# A nanobody against a Kordia HPt domain

The starting design is a nanobody that lays a cluster of aromatic side chains across the helices of its target, an HPt domain-containing protein from Kordia. All structures and binding effects here are computed predictions, with no experimental measurements behind them.

Target: MQLDSPNLSYIKELADGDAEFEASLIAILKKELPKEKEAFLESIRKQNYQNSAAHVHKIKHKISILGLEKSYDFAIAFEEDLKNDNPEQYDTFLKILQNMEEFLTTI

Starting nanobody: QLQLVESGGGLVQAGGSLRLSCTASGSGHAMGWFRQGPGKEREFVAVIFEYFDFTYYVDSVKGRFTISRDNAKNTLYLQMNSLKSEDTAVYYCAAGAFPRGPNKDYWGKGTRVTVSS

In silico complex, binder last:
């Protein structure tokens, strides 16, 4: 699967020139994403795939706010796979999270 | 595809309260309220994100309006207290239908709020 790149187009459109809104939302993403990634990783290590699906459900909303349309569609499918105890696409999901974290360090 | 249905508008005296509701047919990343007063352009009022610890308000309503969501009912609320005549407007519920791009393209029909002095 060819992954899309994170961007701020959705956040900027939502903020509509309000710099404080944009900065506050970006700060929340920087604060929350590492914690949610760690909770997801722990659920995978414990092979608790129902809980993993719940973490993906939360994380996919950060995927979408960063303009990742293809990765969001992937996350929907991966969430369903996890509900069926199928973690096969785990490495792809990790790559999406890595791309998001790298992007957030640059802004 | 989100479907948004607003309710709760009406006539209220200054200093009064009103609660607007917006029922959504599905989840969105951000849901919010906008308003358009007589002779004015549409302006942002408030936004709530379902899976972030983030709400945001325009300065003119901070401390008076509260945005909230009932996940069980897929319903967005705007509690409006200490209403002023300047709050008179048609209030629109808006949401993002991610991954389809900007959330401002999904609007309800609006609900009218009139604040009398």
């Amino acid at each position: 699967m060819q992954l899309d790149s994170p961007n701020l187009s959705y956040i900027k459109e939502l903020a509509d020139g309000d710099a404080e809104f944009e900065a506050s939302l970006i700060a929340i993403l920087k604060k929350e994403l590492p914690k949610e990634k760690e909770a997801f990783l722990e659920s995978i290590r414990k092979q608790n795939y129902q809980n993993s699906a719940a973490h993906v459900h939360k994380i996919k909303h950060k995927i979408s706010i960063l303009g990742l349309e293809k990765s969001y569609d992937f996350a929907i499918a991966f969430e369903e796979d996890l509900k069926n105890d199928n973690p096969e696409q785990y490495d792809t999901f990790l790559k999406i999270l890595q791309n998001m974290e790298e992007f957030l360090t640059t802004i | 595809q989100l479907q948004l249905v607003e309710s709760g508008g009406g006539l209220v005296q200054a200093g009064g309260s009103l609660r607007l509701s917006c029922t959504a047919s599905g989840s969105g990343h951000a849901m919010g309220w906008f308003r358009q007063g007589p002779g004015k352009e549409r302006e942002f009022v408030a936004v709530i994100f379902e899976y972030f610890d983030f709400t945001y308000y325009v300065d003119s309503v901070k401390g008076r309006f509260t945005i909230s969501r009932d996940n069980a009912k897929n319903t967005l609320y705007l509690q409006m207290n200490s209403l002023k005549s300047e709050d008179t407007a048609v209030y629109y519920c808006a949401a993002g239908a991610f991954p389809r791009g900007p959330n401002k393209d999904y609007w309800g029909k609006g609900t009218r709020v009139t604040v009398s002095s």

Numbering runs sequentially along each chain, without an antibody scheme. The binder's Phe49, Phe52 and Phe54 cover a hydrophobic patch around target Leu25, while His29, Phe98 and Pro99 sit along its rim. Each mutant is made from, and compared with, the parent, meaning the best design so far.

## The patch and its rim

Q: His29 hydrogen-bonds to target His61, and Phe98 rests on target Tyr10 and Ser64. What follows from histidine 29 to tyrosine with phenylalanine 98 to aspartate?

A: The mutant comes out about level in the prediction. Tyr29 meets target Tyr10 and His61, while Asp98 has no lasting partner, suggesting that neither original side chain is essential.

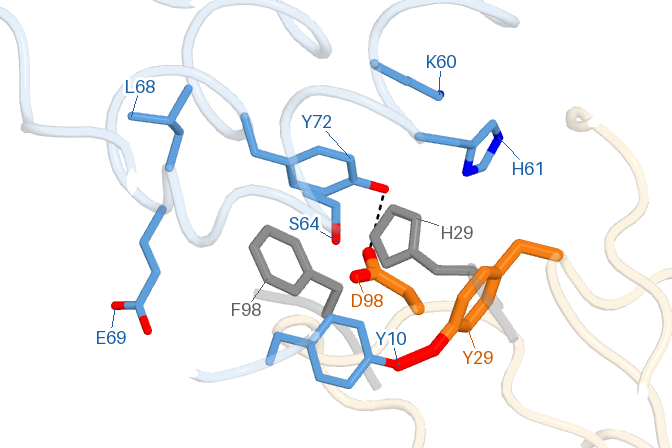
Histidine 29 to tyrosine and phenylalanine 98 to aspartate near target Tyr10 and His61, with old side chains gray, new ones orange and target residues blue. Each close-up shows one of several predicted models, with close polar atoms joined by dashes; the discussion ignores those that don't recur across predictions.

Q: Phe54 covers target Phe21, Ser24, Leu25 and Ile28, Tyr56 hydrogen-bonds to target Asp18, and Asn103 has no steady contact. What about phenylalanine 54 to tyrosine, tyrosine 56 to tryptophan and asparagine 103 to methionine?

A: This comes out far behind in the prediction. Tyr54 hydrogen-bonds to target Ser24 but leaves Phe21, Trp56 loses target Asp18, and Met103 reaches target Leu14. Disturbing the aromatic cluster probably outweighs the gains.

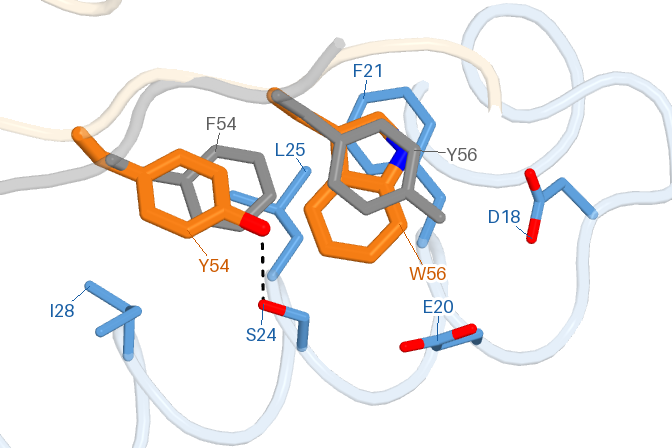
Phenylalanine 54 to tyrosine and tyrosine 56 to tryptophan near target Asp18, Phe21 and Ser24.

Q: Phe98 touches target Tyr10 and Ser64, and Asn103 is unengaged. How do phenylalanine 98 to serine and asparagine 103 to isoleucine fare?

A: The prediction is about even. Ser98 loses contact, while Ile103 finds target Leu14, possibly compensating.

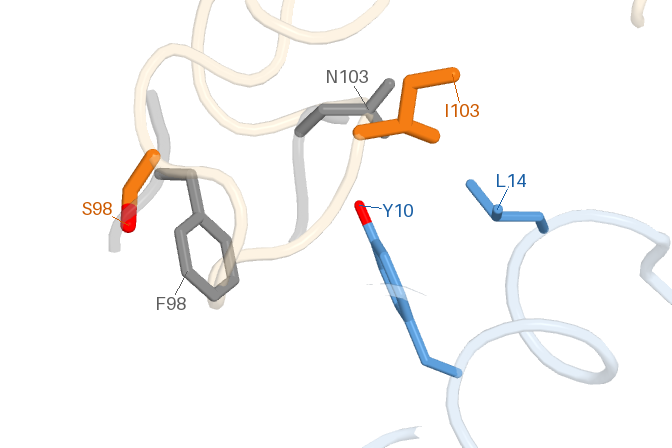
Phenylalanine 98 to serine and asparagine 103 to isoleucine near target Tyr10 and Leu14.

Q: His29 lies against target His61 and Tyr72, and Lys104 lacks a partner. What do histidine 29 to lysine and lysine 104 to serine do?

A: Mutant and parent roughly tie. Lys29 only grazes those residues and Ser104 stays free, so the histidine's hydrogen bond seems dispensable.

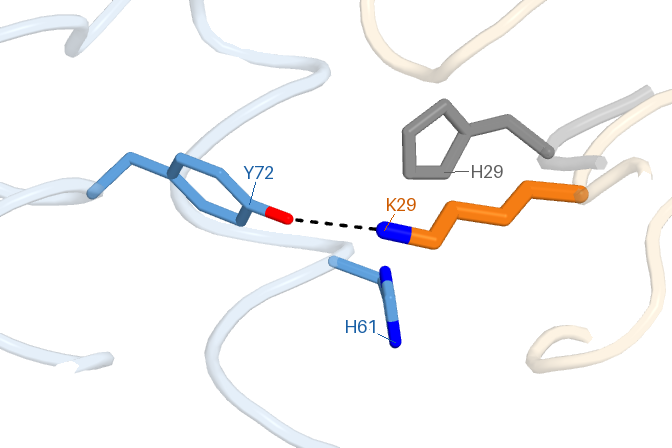
Histidine 29 to lysine beside target His61 and Tyr72.

Q: His29 contacts target His61, Pro99 contacts target Glu69 and Tyr72, and Asn103 is free. What of histidine 29 to tryptophan, proline 99 to tyrosine and asparagine 103 to phenylalanine?

A: They come out about level. Trp29 spans target Tyr10, His61 and Ile65, Tyr99 keeps only target Tyr72, and Phe103 stays unengaged. Extra rings on the rim apparently add little.

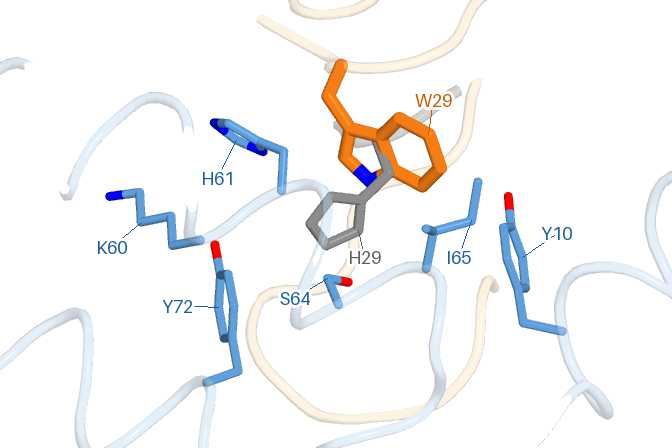
Histidine 29 to tryptophan among target Tyr10, His61 and Ile65.

## Around target Leu25 and Ile65

Q: His29 meets target His61, Phe49 covers target Leu14, Leu25 and Ile65, and Phe54 lies along the helix bearing target Phe21. What happens with histidine 29 to leucine, phenylalanine 49 to tryptophan and phenylalanine 54 to glutamine?

A: The prediction puts this mutant far behind, with no reliable placement on the target. Added bulk at 49 and polarity at 54 are both plausible causes.

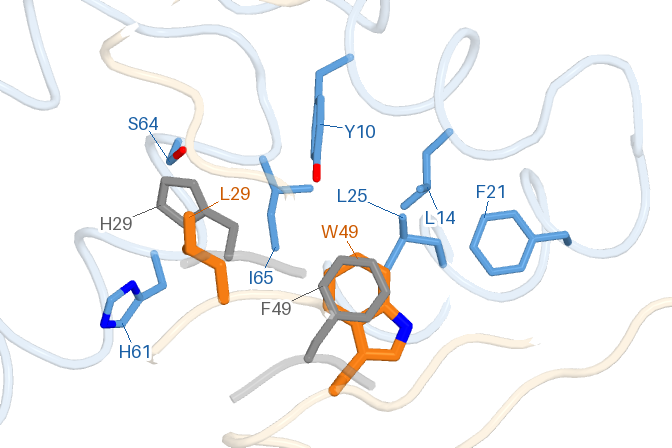
Phenylalanine 49 to tryptophan and histidine 29 to leucine near target Leu14, His61 and Ile65.

Q: Phe49 sits on the patch, Asp53's backbone hydrogen-bonds to target Glu32, and Tyr56 contacts target Asp18, Glu20 and Phe21. How do phenylalanine 49 to arginine, aspartate 53 to serine and tyrosine 56 to arginine compare?

A: They come out far behind, and the modelled complex is uncertain. Burying charge among hydrophobic side chains is costly, which makes Arg49 a suspect.

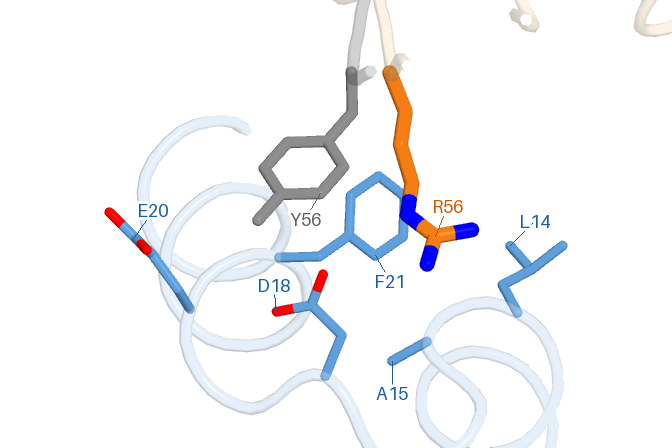
Tyrosine 56 to arginine near target Asp18, Glu20 and Phe21.

Q: With Phe49 against target Leu14, Leu25 and Ile65, what does phenylalanine 49 to tryptophan do alone?

A: It comes out behind in the prediction. Trp49 keeps those partners and adds target Phe21, while Phe98 leaves target Tyr10. The contacts offer no clear explanation, though the larger ring may shift its neighbours.

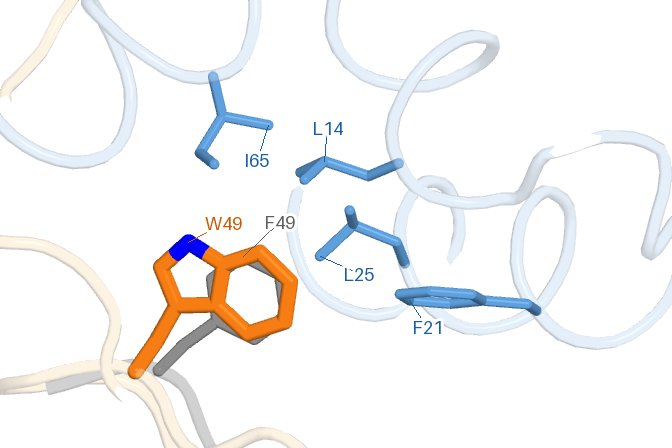
Phenylalanine 49 to tryptophan among target Leu14, Phe21, Leu25 and Ile65.

Q: Phe52 occupies a pocket formed by target Leu25, Leu29, His61, Lys62 and Ile65. What about phenylalanine 52 to asparagine?

A: The mutant falls far behind in the prediction and has no dependable pose. A polar amide probably cannot replace its bonds to water in this largely nonpolar site.

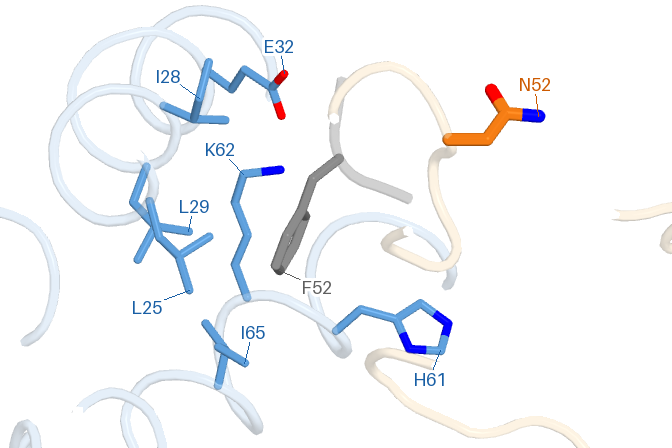
Phenylalanine 52 to asparagine, overlaid on the parent's pose, near target Leu25 and Ile65.

Q: In that same pocket, how does phenylalanine 52 to tyrosine fare?

A: It runs about even with the parent. Tyr52 keeps the packing and hydrogen-bonds to the backbone of target His61, perhaps just repaying the cost of burying its hydroxyl.

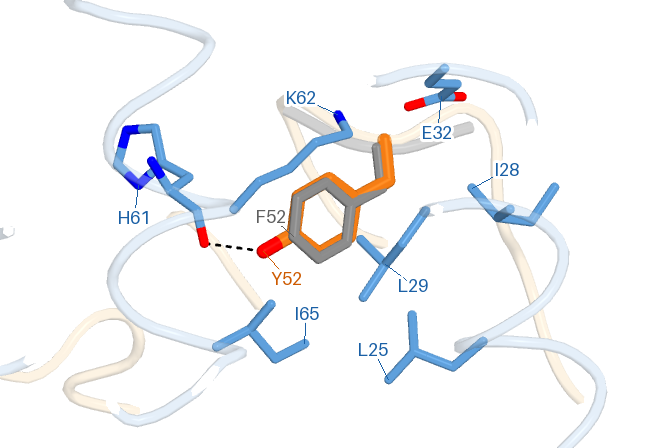
Phenylalanine 52 to tyrosine near target Leu25 and His61.

Q: Phe98 contacts target Tyr10 and Ser64, while Gly101 brushes target Tyr10 and Glu69. What comes of phenylalanine 98 to tyrosine and glycine 101 to proline?

A: The prediction hardly moves. Tyr98 hydrogen-bonds to target His61, and Pro101 meets target Tyr10, Glu13 and Leu14, while Pro102 leaves target Glu13. The loop seems to trade comparable contacts.

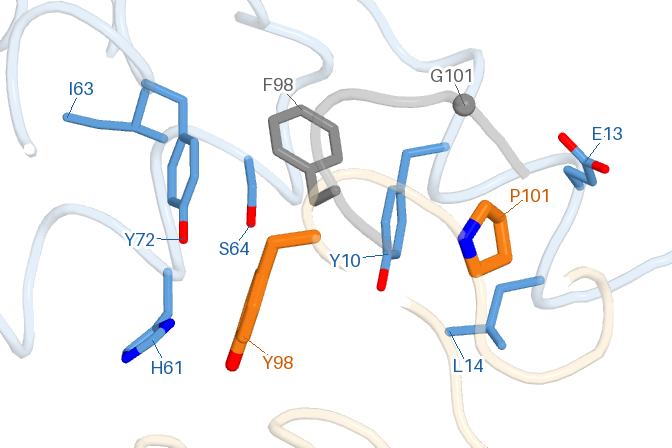
Phenylalanine 98 to tyrosine and glycine 101 to proline near target Tyr10 and His61.

Q: Phe52 still reaches from target Leu25 to His61. What does phenylalanine 52 to valine do?

A: It comes out ahead in the prediction and replaces the starting design as parent. Val52 only skims target Leu25, Ile28, Glu32, Lys62 and Ile65, so contacts alone do not explain the gain. A smaller side chain that stays nonpolar may let the loop settle more comfortably.

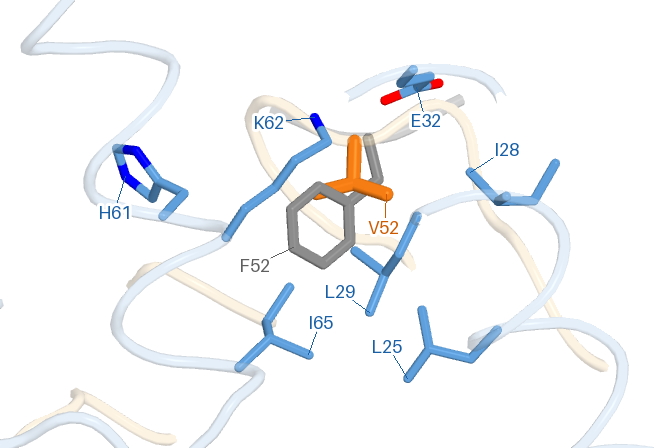
Phenylalanine 52 to valine near target Leu25, Ile28 and Lys62.

Q: Phe54 now rests on target Phe21, Ser24 and Leu25, and Asn103 hydrogen-bonds to target Glu13. What about phenylalanine 54 to valine with asparagine 103 to proline?

A: The pair comes out far behind, with no trustworthy modelled complex. Valine may be too short here, or proline may distort its loop.

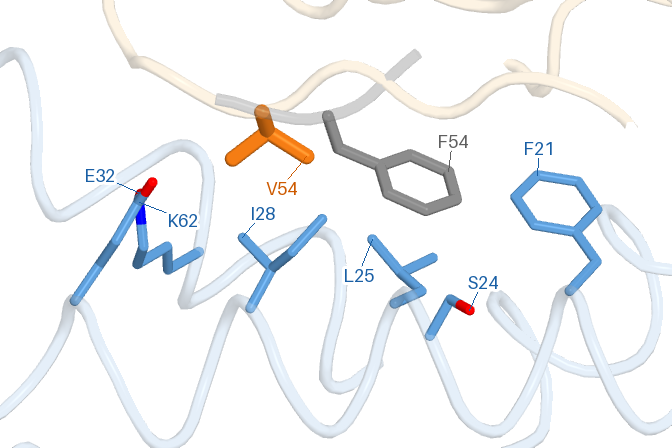
Phenylalanine 54 to valine near target Phe21, Ser24 and Leu25.

Q: Phe54 has those same partners, and Pro99 touches target Glu69 and Tyr72. How do phenylalanine 54 to tyrosine and proline 99 to glutamate fare?

A: In the prediction, they come out behind. Tyr54 hydrogen-bonds to target Ser24 and exchanges target Leu25 for Ile28, while Glu99 loses contact. The hydroxyl may draw the ring aside, and target Glu69 may repel the new acid.

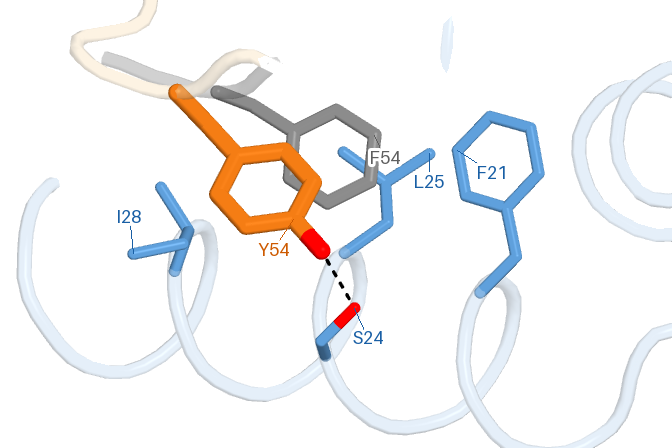
Phenylalanine 54 to tyrosine near target Ser24, Leu25 and Ile28.

## Around target Tyr10, Leu14 and His61

Q: Gly96 has no steady target contact. What does glycine 96 to isoleucine change?

A: The mutant comes out about level. Ile96 reaches target Tyr10 and Leu14, apparently too small a benefit on its own.

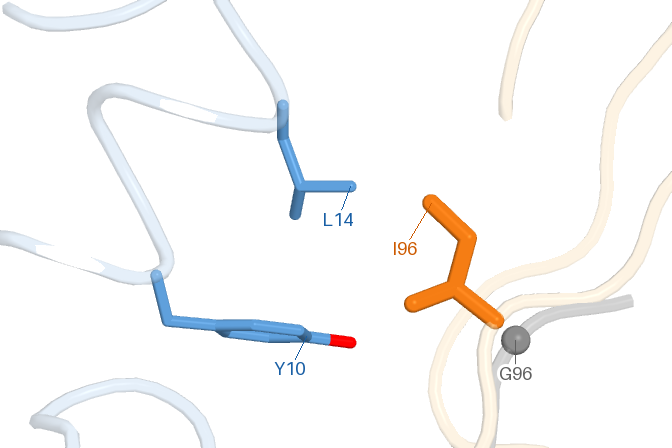
Glycine 96 to isoleucine beside target Tyr10 and Leu14.

Q: His29 leans on target His61, and Lys104 remains free. What follows from histidine 29 to isoleucine and lysine 104 to tyrosine?

A: This mutant comes out ahead in the prediction and becomes the parent. Ile29 keeps target His61, and Tyr104 gains target Leu14. Wider nonpolar coverage may help, though neither substitution is tested alone.

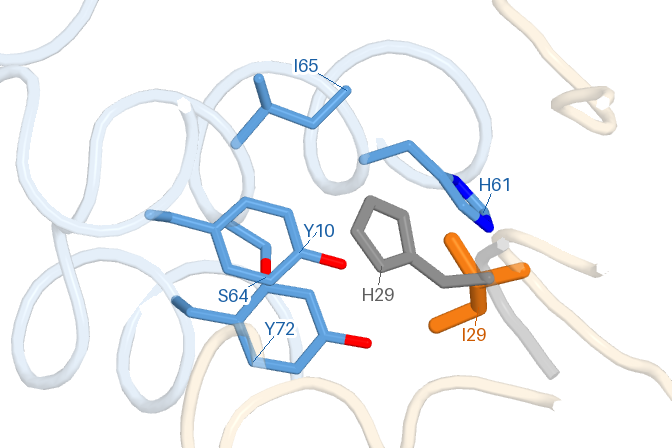
Histidine 29 to isoleucine near target Tyr10 and His61.

Q: Tyr51 lies against target His57, Lys58 and His61, and its backbone hydrogen-bonds to target Lys62. What about tyrosine 51 to phenylalanine?

A: The prediction is roughly a tie, and tyrosine stays. Phe51 preserves all those contacts, suggesting that the hydroxyl matters little.

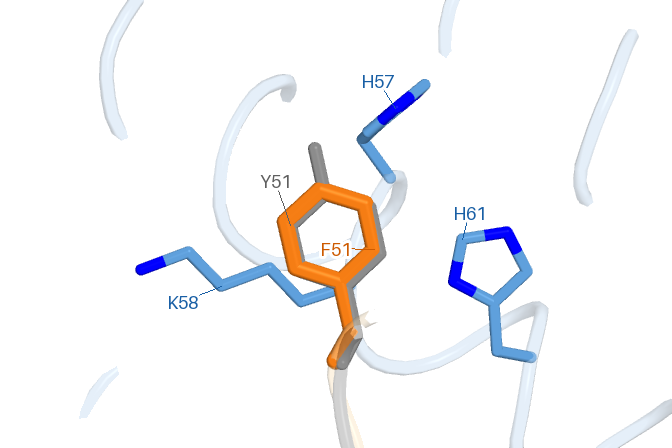
Tyrosine 51 to phenylalanine beside target His57, Lys58 and His61.

Q: Ile29 touches target His61, Gly96 is free, and Gly101 grazes target Tyr10. How do isoleucine 29 to leucine, glycine 96 to isoleucine and glycine 101 to threonine fare?

A: Together they come out ahead in the prediction and are carried forward. Leu29 adds target Tyr10, which also hydrogen-bonds to Pro99's backbone, although Tyr104 leaves target Leu14. Ile96 and Thr101 make only glancing contact. Replacing the glycines may steady their loop, but the credit belongs to the combination.

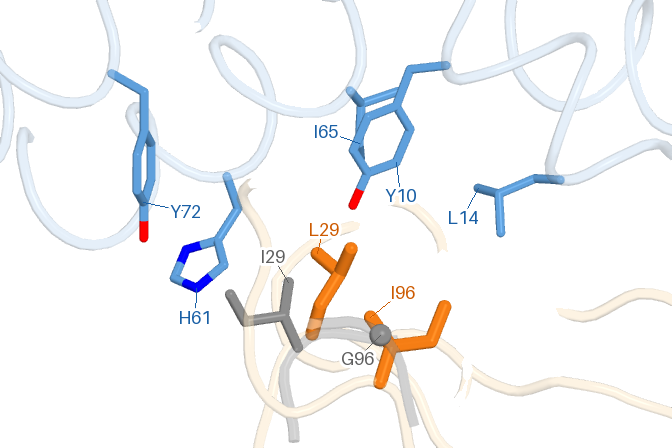
Isoleucine 29 to leucine and glycine 96 to isoleucine near target Tyr10, Leu14 and His61.

Q: Phe49 covers target Leu14 and Ile65, Tyr56 hydrogen-bonds to target Asp18, and Thr101 brushes target Tyr10. What of phenylalanine 49 to arginine, tyrosine 56 to tryptophan and threonine 101 to proline?

A: The prediction leaves this mutant far behind. Arg49 hydrogen-bonds to target Tyr10, Ser64 and the His61 backbone, and Trp56 retains target Asp18, but Leu29 and Pro101 disengage. The new bonds probably cannot offset buried charge and lost packing.

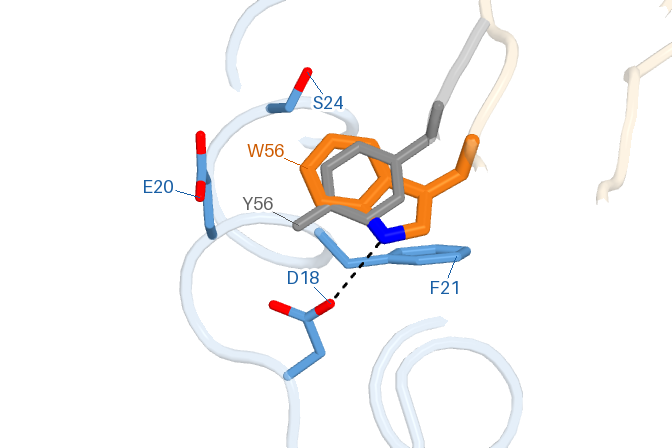
Tyrosine 56 to tryptophan near target Asp18, Glu20 and Phe21.

## The whole interface

The best design carries Leu29, Val52, Ile96, Thr101 and Tyr104. It comes out far ahead of the start in the prediction, with a confidently modelled interface.

Final nanobody: QLQLVESGGGLVQAGGSLRLSCTASGSGLAMGWFRQGPGKEREFVAVIFEYVDFTYYVDSVKGRFTISRDNAKNTLYLQMNSLKSEDTAVYYCAAIAFPRTPNYDYWGKGTRVTVSS

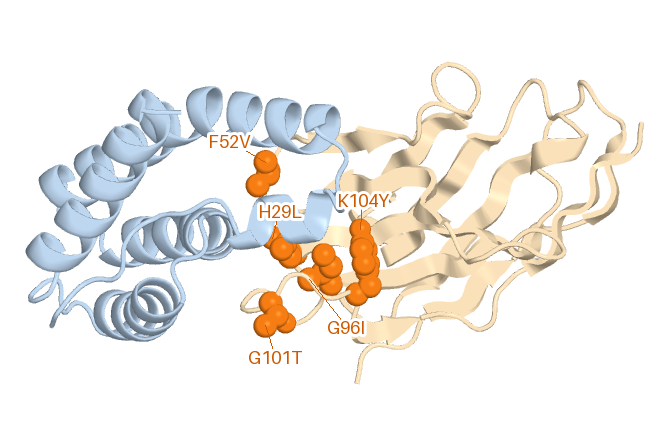
The final complex, with the target pale blue, the binder pale orange and side chains that differ from the start as orange spheres.

The predictions favor a nonpolar centre of well-matched size: Phe49 on target Leu14 and Ile65, compact Val52 by target Ile28 and Lys62, and Phe54 on target Phe21 and Leu25. Flanking these are an aromatic ring at 51 against target His61, and Tyr56 hydrogen-bonded to target Asp18. The rim is more tolerant, with the leading combinations placing an aliphatic side chain at 29 and tyrosine at 104.

The predictions disfavor asparagine at 52 and tryptophan at 49. Every mutant with arginine at 49, or with Phe54 or Tyr56 replaced, also falls behind, so those substitutions are best avoided, although each appears only alongside others.